# Nanobody variants against the Inhibitor I9 domain of CPC735_005570

The target is the Inhibitor I9 domain of the subtilisin-like protease CPC735_005570 from Coccidioides posadasii.

Target sequence: SYIVVMRDGLSTDAFNSHTTQISGFRNEDRNVKASLKKTFDLNGLKGYSGTFDEATIRQIANDPAVKYIEHDRI

Starting nanobody, numbered sequentially along the chain: QVQLQESGGGLVQAGGSLRLSCTTSGRNLLFRLNSWFRQAPGEEREFVGAIRWFDDTTYYADSVKGRFTISRDNAKNTFYLQMNSLKTEDTAVYYCAAGGQSRDPRSGEYDYWGQGTQVTVSS

Modelled complex:
């Protein structure tokens, strides 16, 4: 699983647009639906957690709205 | 809190080699760009090279092209600067950097920077 941290100052509308786009790519995959249910906003630090395939993680990492991605190891 | 840490600096003879490493605080972080810069005393910070996570595209300053190589070990969450055929003018403090919104890896507009590691090349 992964934690995605968005850039400082990203608007709520831009954040929602991003997460909606990511969810749309994965809504029909049973593994993906479980992965995008945790969003956070901690004093303006926005992000989300989830499980994503490699193609999706590459798209997320390349998005300039994303600050970094942490791979959640067990 | 994200912190970058360089290692591998030291004293080496001209013509020699060193490998620098950059890691994050024991965390497995992925950034759009990872880069190396250097600064000698009394000089401005200079771009050395960068690697893009998405497809491993690499970028180098003309002064180091052919001598330095940037690589990544995703299993260890570490990226490297292999420095070969070192010259006295390569003497500097080397910094790793990561993140950044700029499409230009040379811009110096990175979100995170390491503390620096000294590389000294003696003749």
């Amino acid at each position: 699983s992964y934690i995605v941290v968005m850039r400082d100052g990203l608007s709520t509308d831009a954040f929602n647009s991003h997460t909606t786009q990511i969810s749309g790519f994965r809504n029909e995959d049973r593994n993906v639906k479980a992965s995008l249910k945790k969003t956070f906003d901690l004093n303006g630090l926005k992000g989300y957690s989830g499980t994503f395939d490699e193609a999706t993680i590459r798209q997320i990492a390349n998005d300039p709205a994303v600050k970094y991605i942490e791979h959640d190891r067990i | 809190q994200v912190q970058l840490q360089e290692s591998g600096g030291g004293l080496v003879q001209a013509g020699g080699s060193l490998r620098l490493s950059c890691t994050t605080s024991g965390r497995n972080l992925l950034f759009r760009l990872n880069s190396w810069f250097r600064q000698a005393p009394g000089e401005e910070r200079e771009f050395v090279g960068a690697i893009r996570w998405f497809d491993d595209t690499t970028y180098y300053a003309d002064s180091v092209k052919g001598r330095f190589t940037i690589s990544r070990d995703n299993a260890k969450n570490t990226f490297y600067l292999q420095m070969n055929s070192l010259k006295t003018e390569d003497t500097a403090v080397y910094y790793c950097a990561a993140g950044g919104q700029s499409r230009d890896p040379r811009s110096g507009e990175y979100d995170y920077w390491g503390q620096g590691t000294q590389v000294t090349v003696s003749s």

Every structure and binding effect described here is a computed prediction, and none is a measurement.

## Binder positions 54 and 32 at the target helix

Quick pass on F54D, in the binder's CDR2: it seems to hurt predicted binding badly compared with the starting design, the first baseline. F54 rests against target R58 and N62, whereas the D54 variant has no reliable placement on the target. An acid near R58 might look attractive, but the cost of drawing a charge out of water may outweigh any pairing.

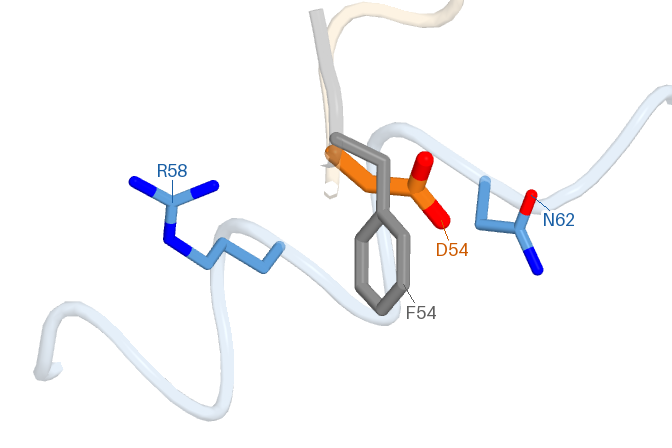
F54D beside target R58 and N62, with the old side chain in gray, the new one in orange and target residues in blue. These views use one predicted model apiece and draw its polar contacts as dashes; the description keeps to bonds found in a majority of the models.

With F54A, the binder is predicted to rank above the baseline. Alanine touches the same target residues as phenylalanine, R58 and N62, so the ring is not needed to reach them. Taken with the aspartate result, this suggests a close-fitting spot that suits a small, uncharged side chain. F54A becomes part of the baseline.

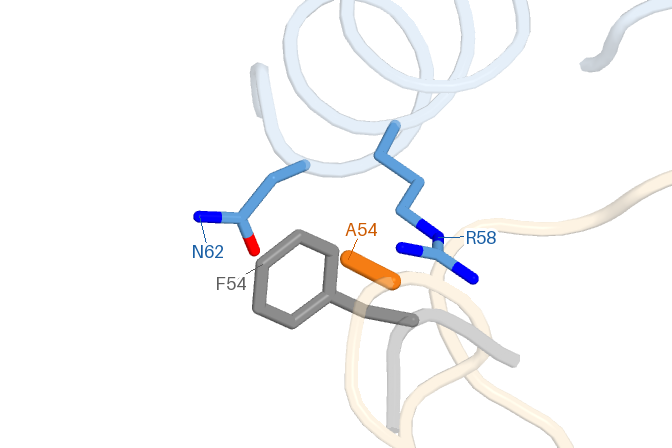
F54A beside target R58 and N62.

Computationally, the binder carrying R32W, in CDR1, binds far less favorably than the new baseline. R32 lies against target A61, N62 and P64, where the helix gives way to a loop. With tryptophan, no dependable bound arrangement emerges. A broad, rigid ring may be unable to follow this surface as a flexible arginine does.

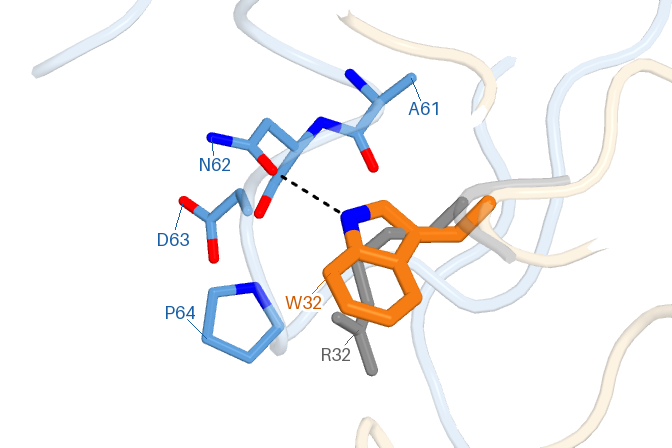
R32W with target A61, N62, D63 and P64.

R32E likely makes the binder much looser than the baseline in the prediction. Arginine's contacts with target A61, N62 and P64 again give way to an uncertain complex. Glutamate is shorter and reverses the charge, which could be unwelcome near target D63, though that is only an inference. R32 stays.

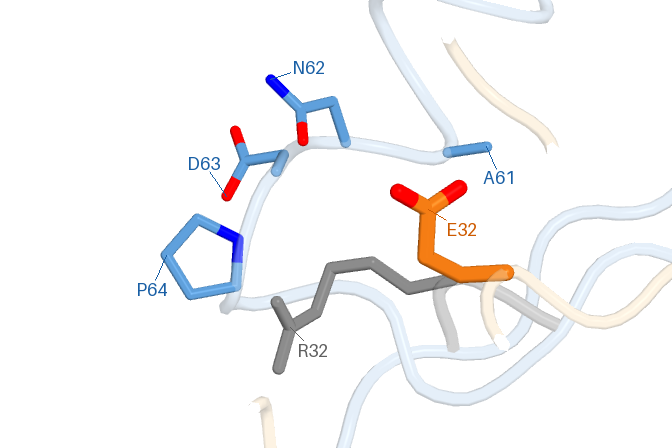
R32E with target A61, N62, D63 and P64.

## CDR1 and CDR3 along the target strand

If R27Y in CDR1 and D111L in CDR3 were made together, predicted binding would be severely compromised. In the baseline, R27 forms a salt bridge with target E70, and D111 sits against target K67. The variant cannot be placed with confidence. Both swaps remove a charge next to an oppositely charged target residue, a plausible cost that cannot be assigned to either alone.

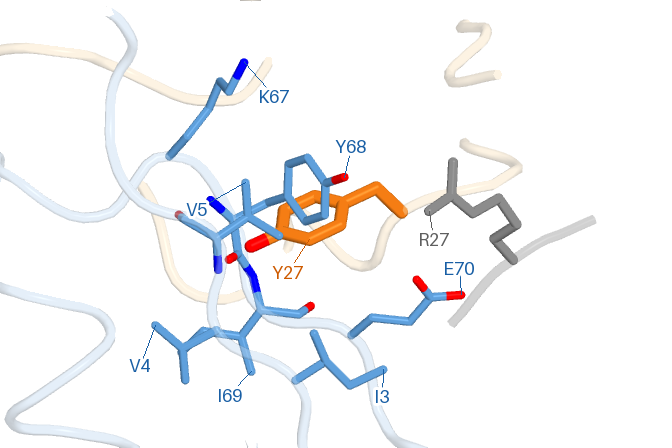
R27Y, with the variant laid onto the earlier design's pose, near target I3 to V5 and K67 to E70.

Quick pass on N28L in CDR1 with Q101N in CDR3: the pair seems to hurt modelled binding greatly. Binder N28 shares a backbone hydrogen bond with target H71, and binder Q101 leans on target R7. The variant yields no trustworthy complex. Leucine could in principle keep a backbone bond, and asparagine is only a little shorter than glutamine, so the contacts do not explain a loss this large.

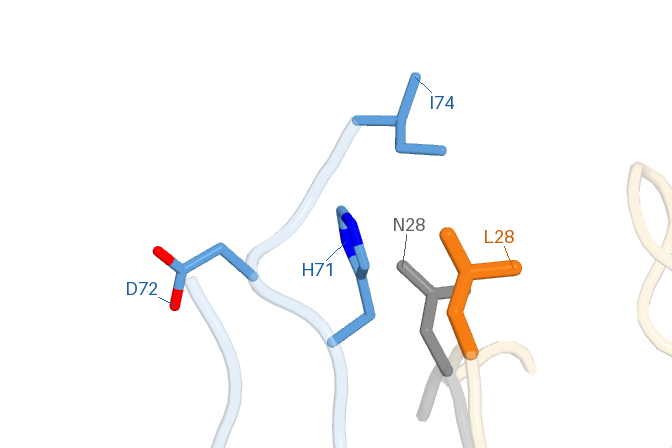
N28L near target H71, D72 and I74.

With Y112W, in CDR3, the binder is expected to rank below the baseline. Either ring lies against target K67 and Y68. Elsewhere, binder W53 and A54 gain backbone hydrogen bonds to target R58, while binder R72 comes close to that same positive residue. The extra bulk or the charge repulsion may be responsible, but these mixed changes give no clear cause. Y112 is retained.

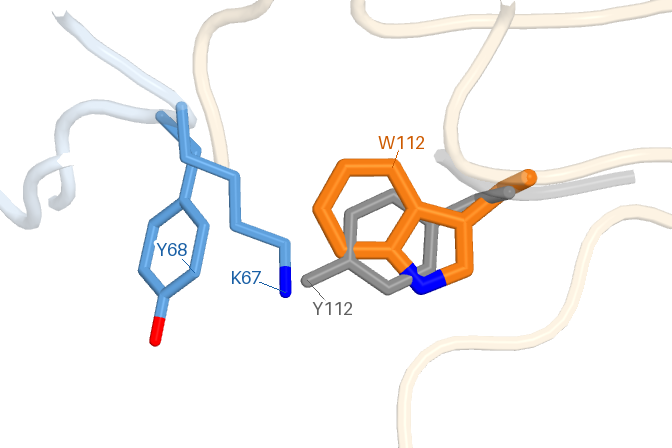
Y112W against target K67 and Y68.

Computationally, the binder carrying G100L, also in CDR3, binds comparably to the baseline. Glycine only grazes target P64, whereas leucine reaches target Y68 and the binder shifts. Binder N28 now rests on target H71, and binder R32 hydrogen bonds to the backbone of target A61 and D63. In exchange, binder F31 leaves target Y68, and R32 leaves target N62 and P64. Gains and losses appear to cancel, and the swap is not kept.

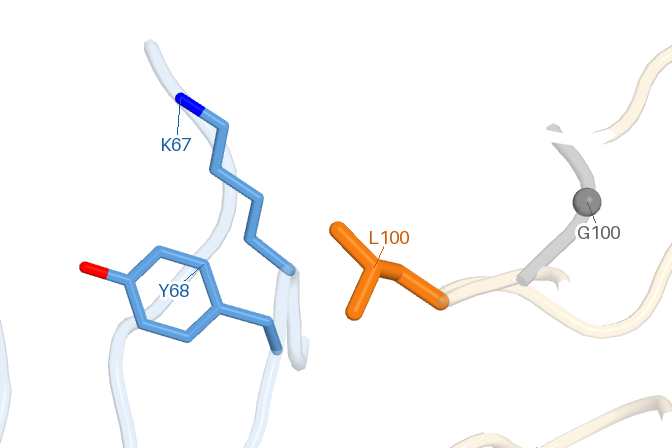
G100L near target K67 and Y68, with the old binder laid onto the new pose.

## Around target R58 and R7

W53Y, in CDR2, is predicted to make the binder tighter than the baseline. Tyrosine keeps tryptophan's contacts with I57, R58 and A61 on the target helix and adds a backbone hydrogen bond to R58. Binder D56 also gains a salt bridge with R58, although binder R72 brings a like charge nearby. The smaller ring may let the loop settle more closely while still covering the helix. W53Y joins F54A in the baseline.

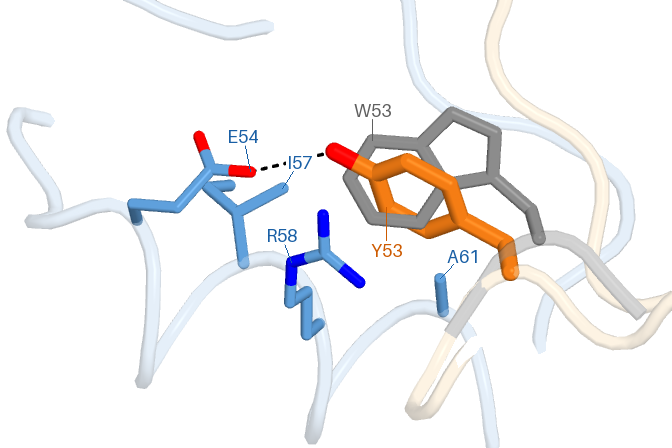
W53Y against target E54, I57, R58 and A61.

If R32I in CDR1 and D56W in CDR2 were made, computed binding would be heavily compromised. I32 still touches target A61 and N62. W56 lies against target R58 in place of the salt bridge, binder R72 moves away from R58, and binder R103 gains a hydrogen bond to the backbone of target N62. Keeping contact is apparently not enough here, but the two swaps cannot be judged separately.

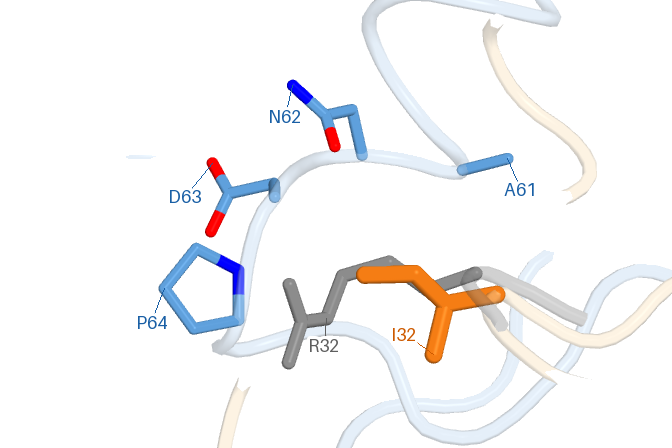
R32I with target A61, N62, D63 and P64.

Quick pass on D56R: it seems binding-neutral in the prediction. The salt bridge with target R58 is replaced by two positive charges close together. Meanwhile, binder R72 withdraws from R58 and binder A54 settles against it, which may compensate. The D56 salt bridge therefore looks dispensable, as charge pairs exposed to water often are. The baseline is unchanged.

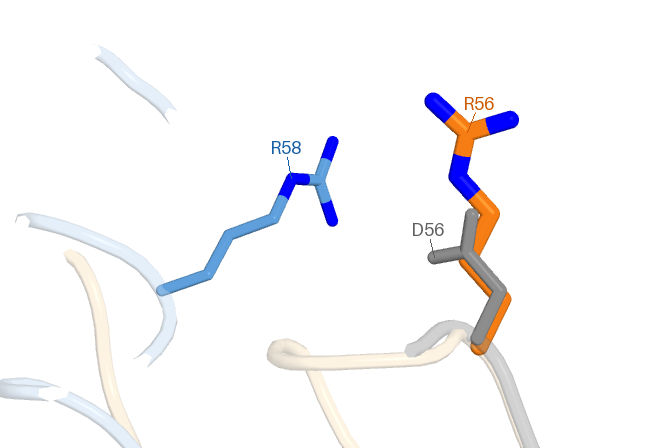
D56R beside target R58.

With Q101S, in CDR3, the binder is predicted to rank alongside the baseline. Serine touches target R7 as glutamine does, and no other contact changes. This contact seems not to need glutamine's length or its amide group. The swap is not carried forward.

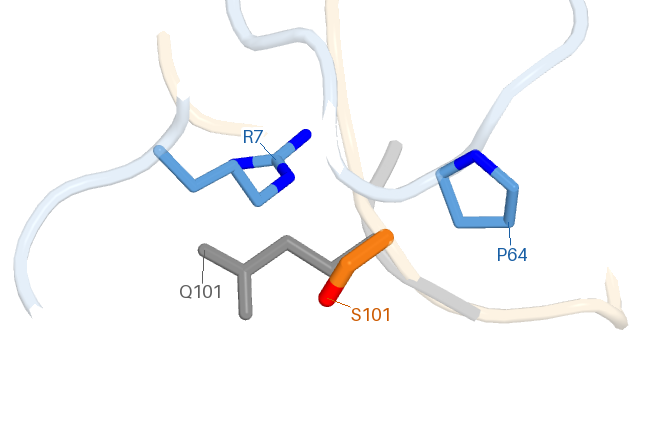
Q101S near target R7 and P64.

## The CDR loops between target helix and strand

Computationally, the binder carrying L30I in CDR1 and D56S in CDR2 binds more favorably than the baseline. Like leucine, I30 rests on target I69 and shares a backbone hydrogen bond with it. S56 gives up the salt bridge and has no lasting contact with the target, while binder A54 meets target R58 and binder R72 moves off it.

Isoleucine's branched side chain may suit the strand-like pairing, or serine may ease the fit around R58; neither swap is tested alone. Both enter the baseline.

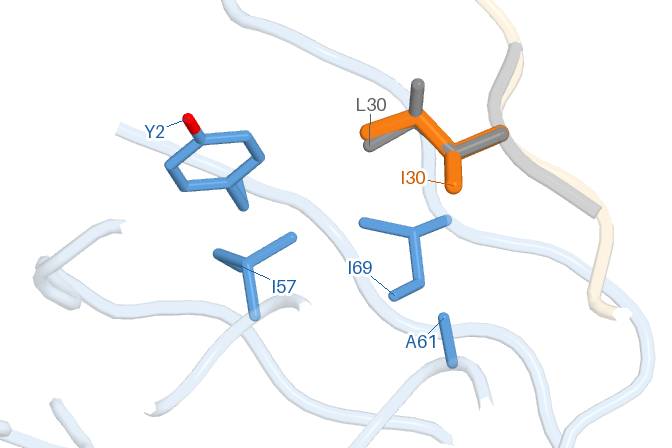
L30I among target Y2, I57, A61 and I69.

R32V in CDR1 together with D111V in CDR3 is expected to make the binder far looser than this baseline. Before the swaps, R32 touches target A61 and N62, and D111 now forms a salt bridge with target R7. Afterward there is no convincing bound arrangement. Valine offers neither arginine's reach nor aspartate's charge, so either swap could contribute.

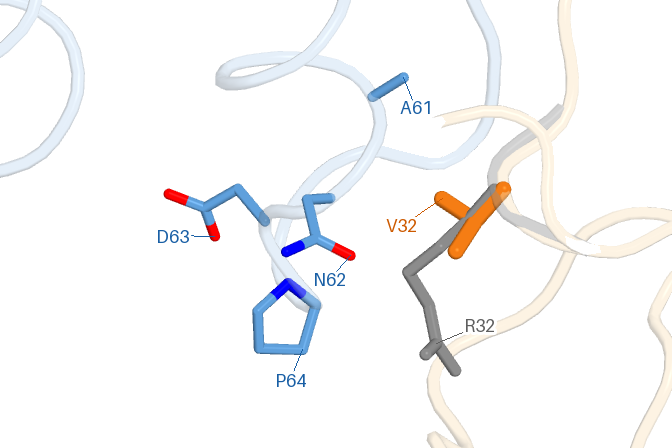
R32V, from the paired swap, with target A61, N62, D63 and P64.

If R32V were made alone, predicted binding would be compromised, though less severely. Valine keeps the contact with target A61 but loses N62, consistent with a side chain too short to span both. The larger drop in the previous variant suggests that D111V adds its own cost, perhaps by removing the salt bridge with target R7. Neither swap is kept.

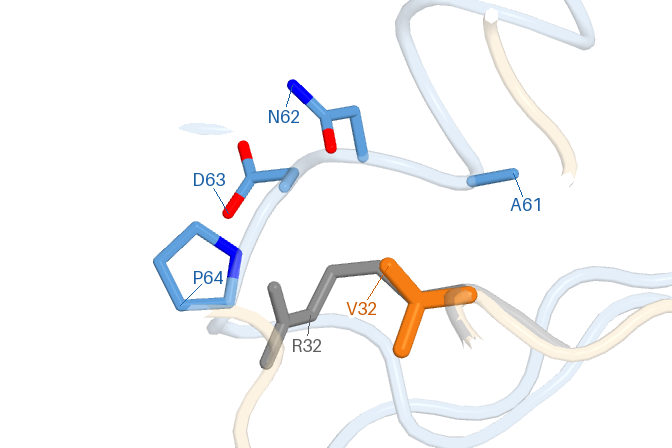
R32V alone, with target A61, N62, D63 and P64.

Quick pass on Y112S, in CDR3: modelled binding seems about unchanged. Tyrosine lies against target K67 and Y68, while serine makes no persistent contact. The ring thus appears to contribute little despite sitting at the interface. With the earlier tryptophan result, this suggests that the position tolerates shrinking better than growing. The baseline keeps Y112.

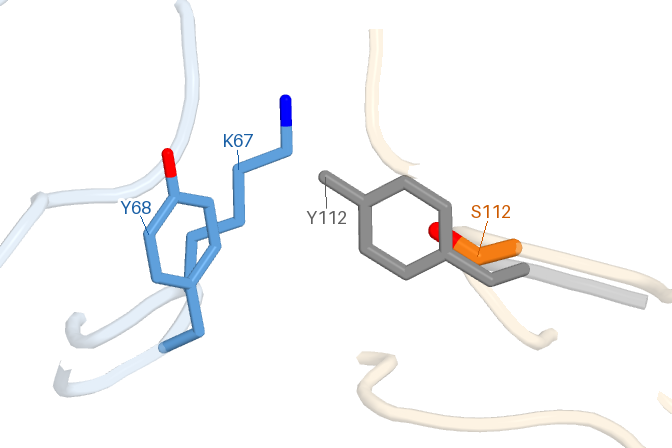
Y112S near target K67 and Y68.

With R32M, the binder is predicted to rank far below the baseline. Methionine touches target A61 but not N62. Binder I30 gains a contact with target Y2, but binder F31 comes off target Y68, A54 comes off target R58, and D111 loses its salt bridge with target R7. A long, flexible chain is apparently insufficient, so arginine's charged, hydrogen-bonding tip may help seat the wider interface.

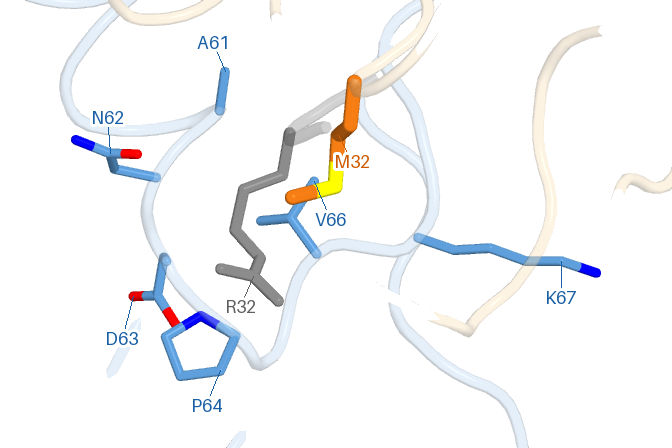
R32M with target A61 to P64, V66 and K67.

Computationally, the binder carrying F31L in CDR1 and Y53N in CDR2 binds much less favorably than the baseline. L31 still touches target Y68, as binder R27 now does too. In the baseline, Y53 hydrogen bonds to target E54, makes a backbone hydrogen bond to target R58, and covers R58 and A61; N53 merely brushes the last two.

Binder A54 also loses its backbone bond to R58, and binder N28 loses both its bond and its packing with target H71. The weakened hold on the helix is a plausible cause, but F31L may share the responsibility.

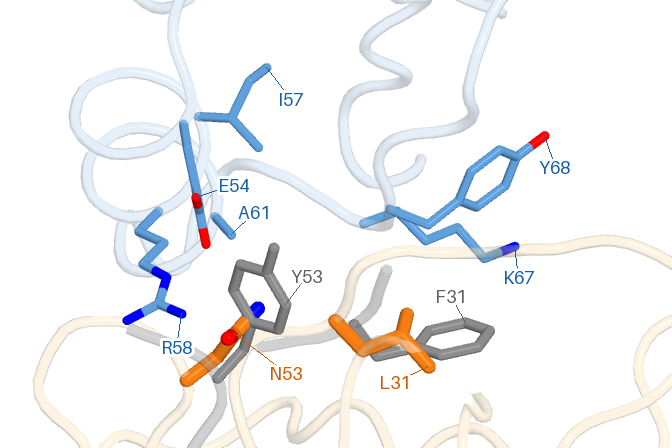
Y53N and F31L with target E54, I57, R58, A61, K67 and Y68.

G100L, repeated on the present baseline, is predicted to make the binder looser. G100 now makes a backbone hydrogen bond to target R7, which leucine trades for contact with target Y68 as the binder shifts again. Binder I30 reaches target Y2, and R32 rests on target V66 and bonds to its backbone. However, binder F31 leaves Y68, R32 leaves target N62, and Y53 loses its hydrogen bond to target E54.

The same swap is neutral on the earlier baseline, perhaps because that design has neither the R7 nor the E54 hydrogen bond to lose. G100 stays.

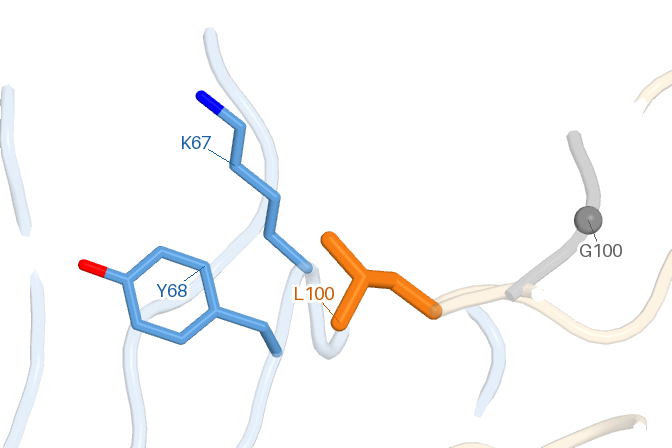
G100L on the later baseline, near target K67 and Y68, with the old binder laid onto the new pose.

## The whole interface

The best design overall carries L30I, W53Y, F54A and D56S. It ranks far above the start in predicted binding, and its modelled interface is moderately confident.

Final sequence: QVQLQESGGGLVQAGGSLRLSCTTSGRNLIFRLNSWFRQAPGEEREFVGAIRYADSTTYYADSVKGRFTISRDNAKNTFYLQMNSLKTEDTAVYYCAAGGQSRDPRSGEYDYWGQGTQVTVSS

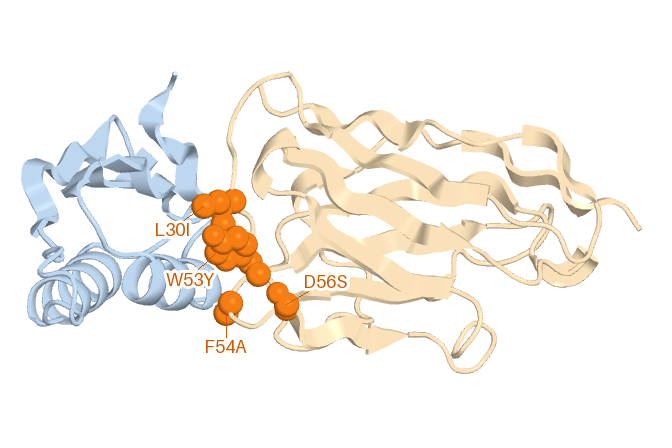
The final complex, with the target in pale blue, the binder in pale orange and the side chains that differ from the start as orange spheres.

The predictions favor a binder that holds the target's strand and helix together. Along the strand, binder N28 and I30 pair through the backbone with target H71 and I69. Hydrophobic side chains at binder positions 29 to 31 cover target Y68 and I69, and a positive R27 meets target E70. These roles rest on modelled contacts and paired swaps, so the individual preferences are less certain.

At the helix, the evidence is more direct. Binder position 32 favors arginine against target A61 and N62, ahead of tryptophan, glutamate, valine and methionine. Position 53 favors tyrosine, whose ring covers target R58 and A61 and whose hydroxyl can reach target E54. Position 54 favors a small, uncharged alanine over phenylalanine and especially aspartate.

In CDR3, the predictions favor glycine at 100 and probably an acid at 111, both engaging target R7. Binder positions 56, 101 and 112 look more forgiving, and each accommodates serine. The changes to avoid are replacing R32, placing an acid at 54, enlarging 112 to tryptophan, removing the aromatic rings at 31 and 53 together, removing the charges at 27 and 111 together, combining N28L with Q101N, and adding bulk at 100 that shifts the binder off its other contacts.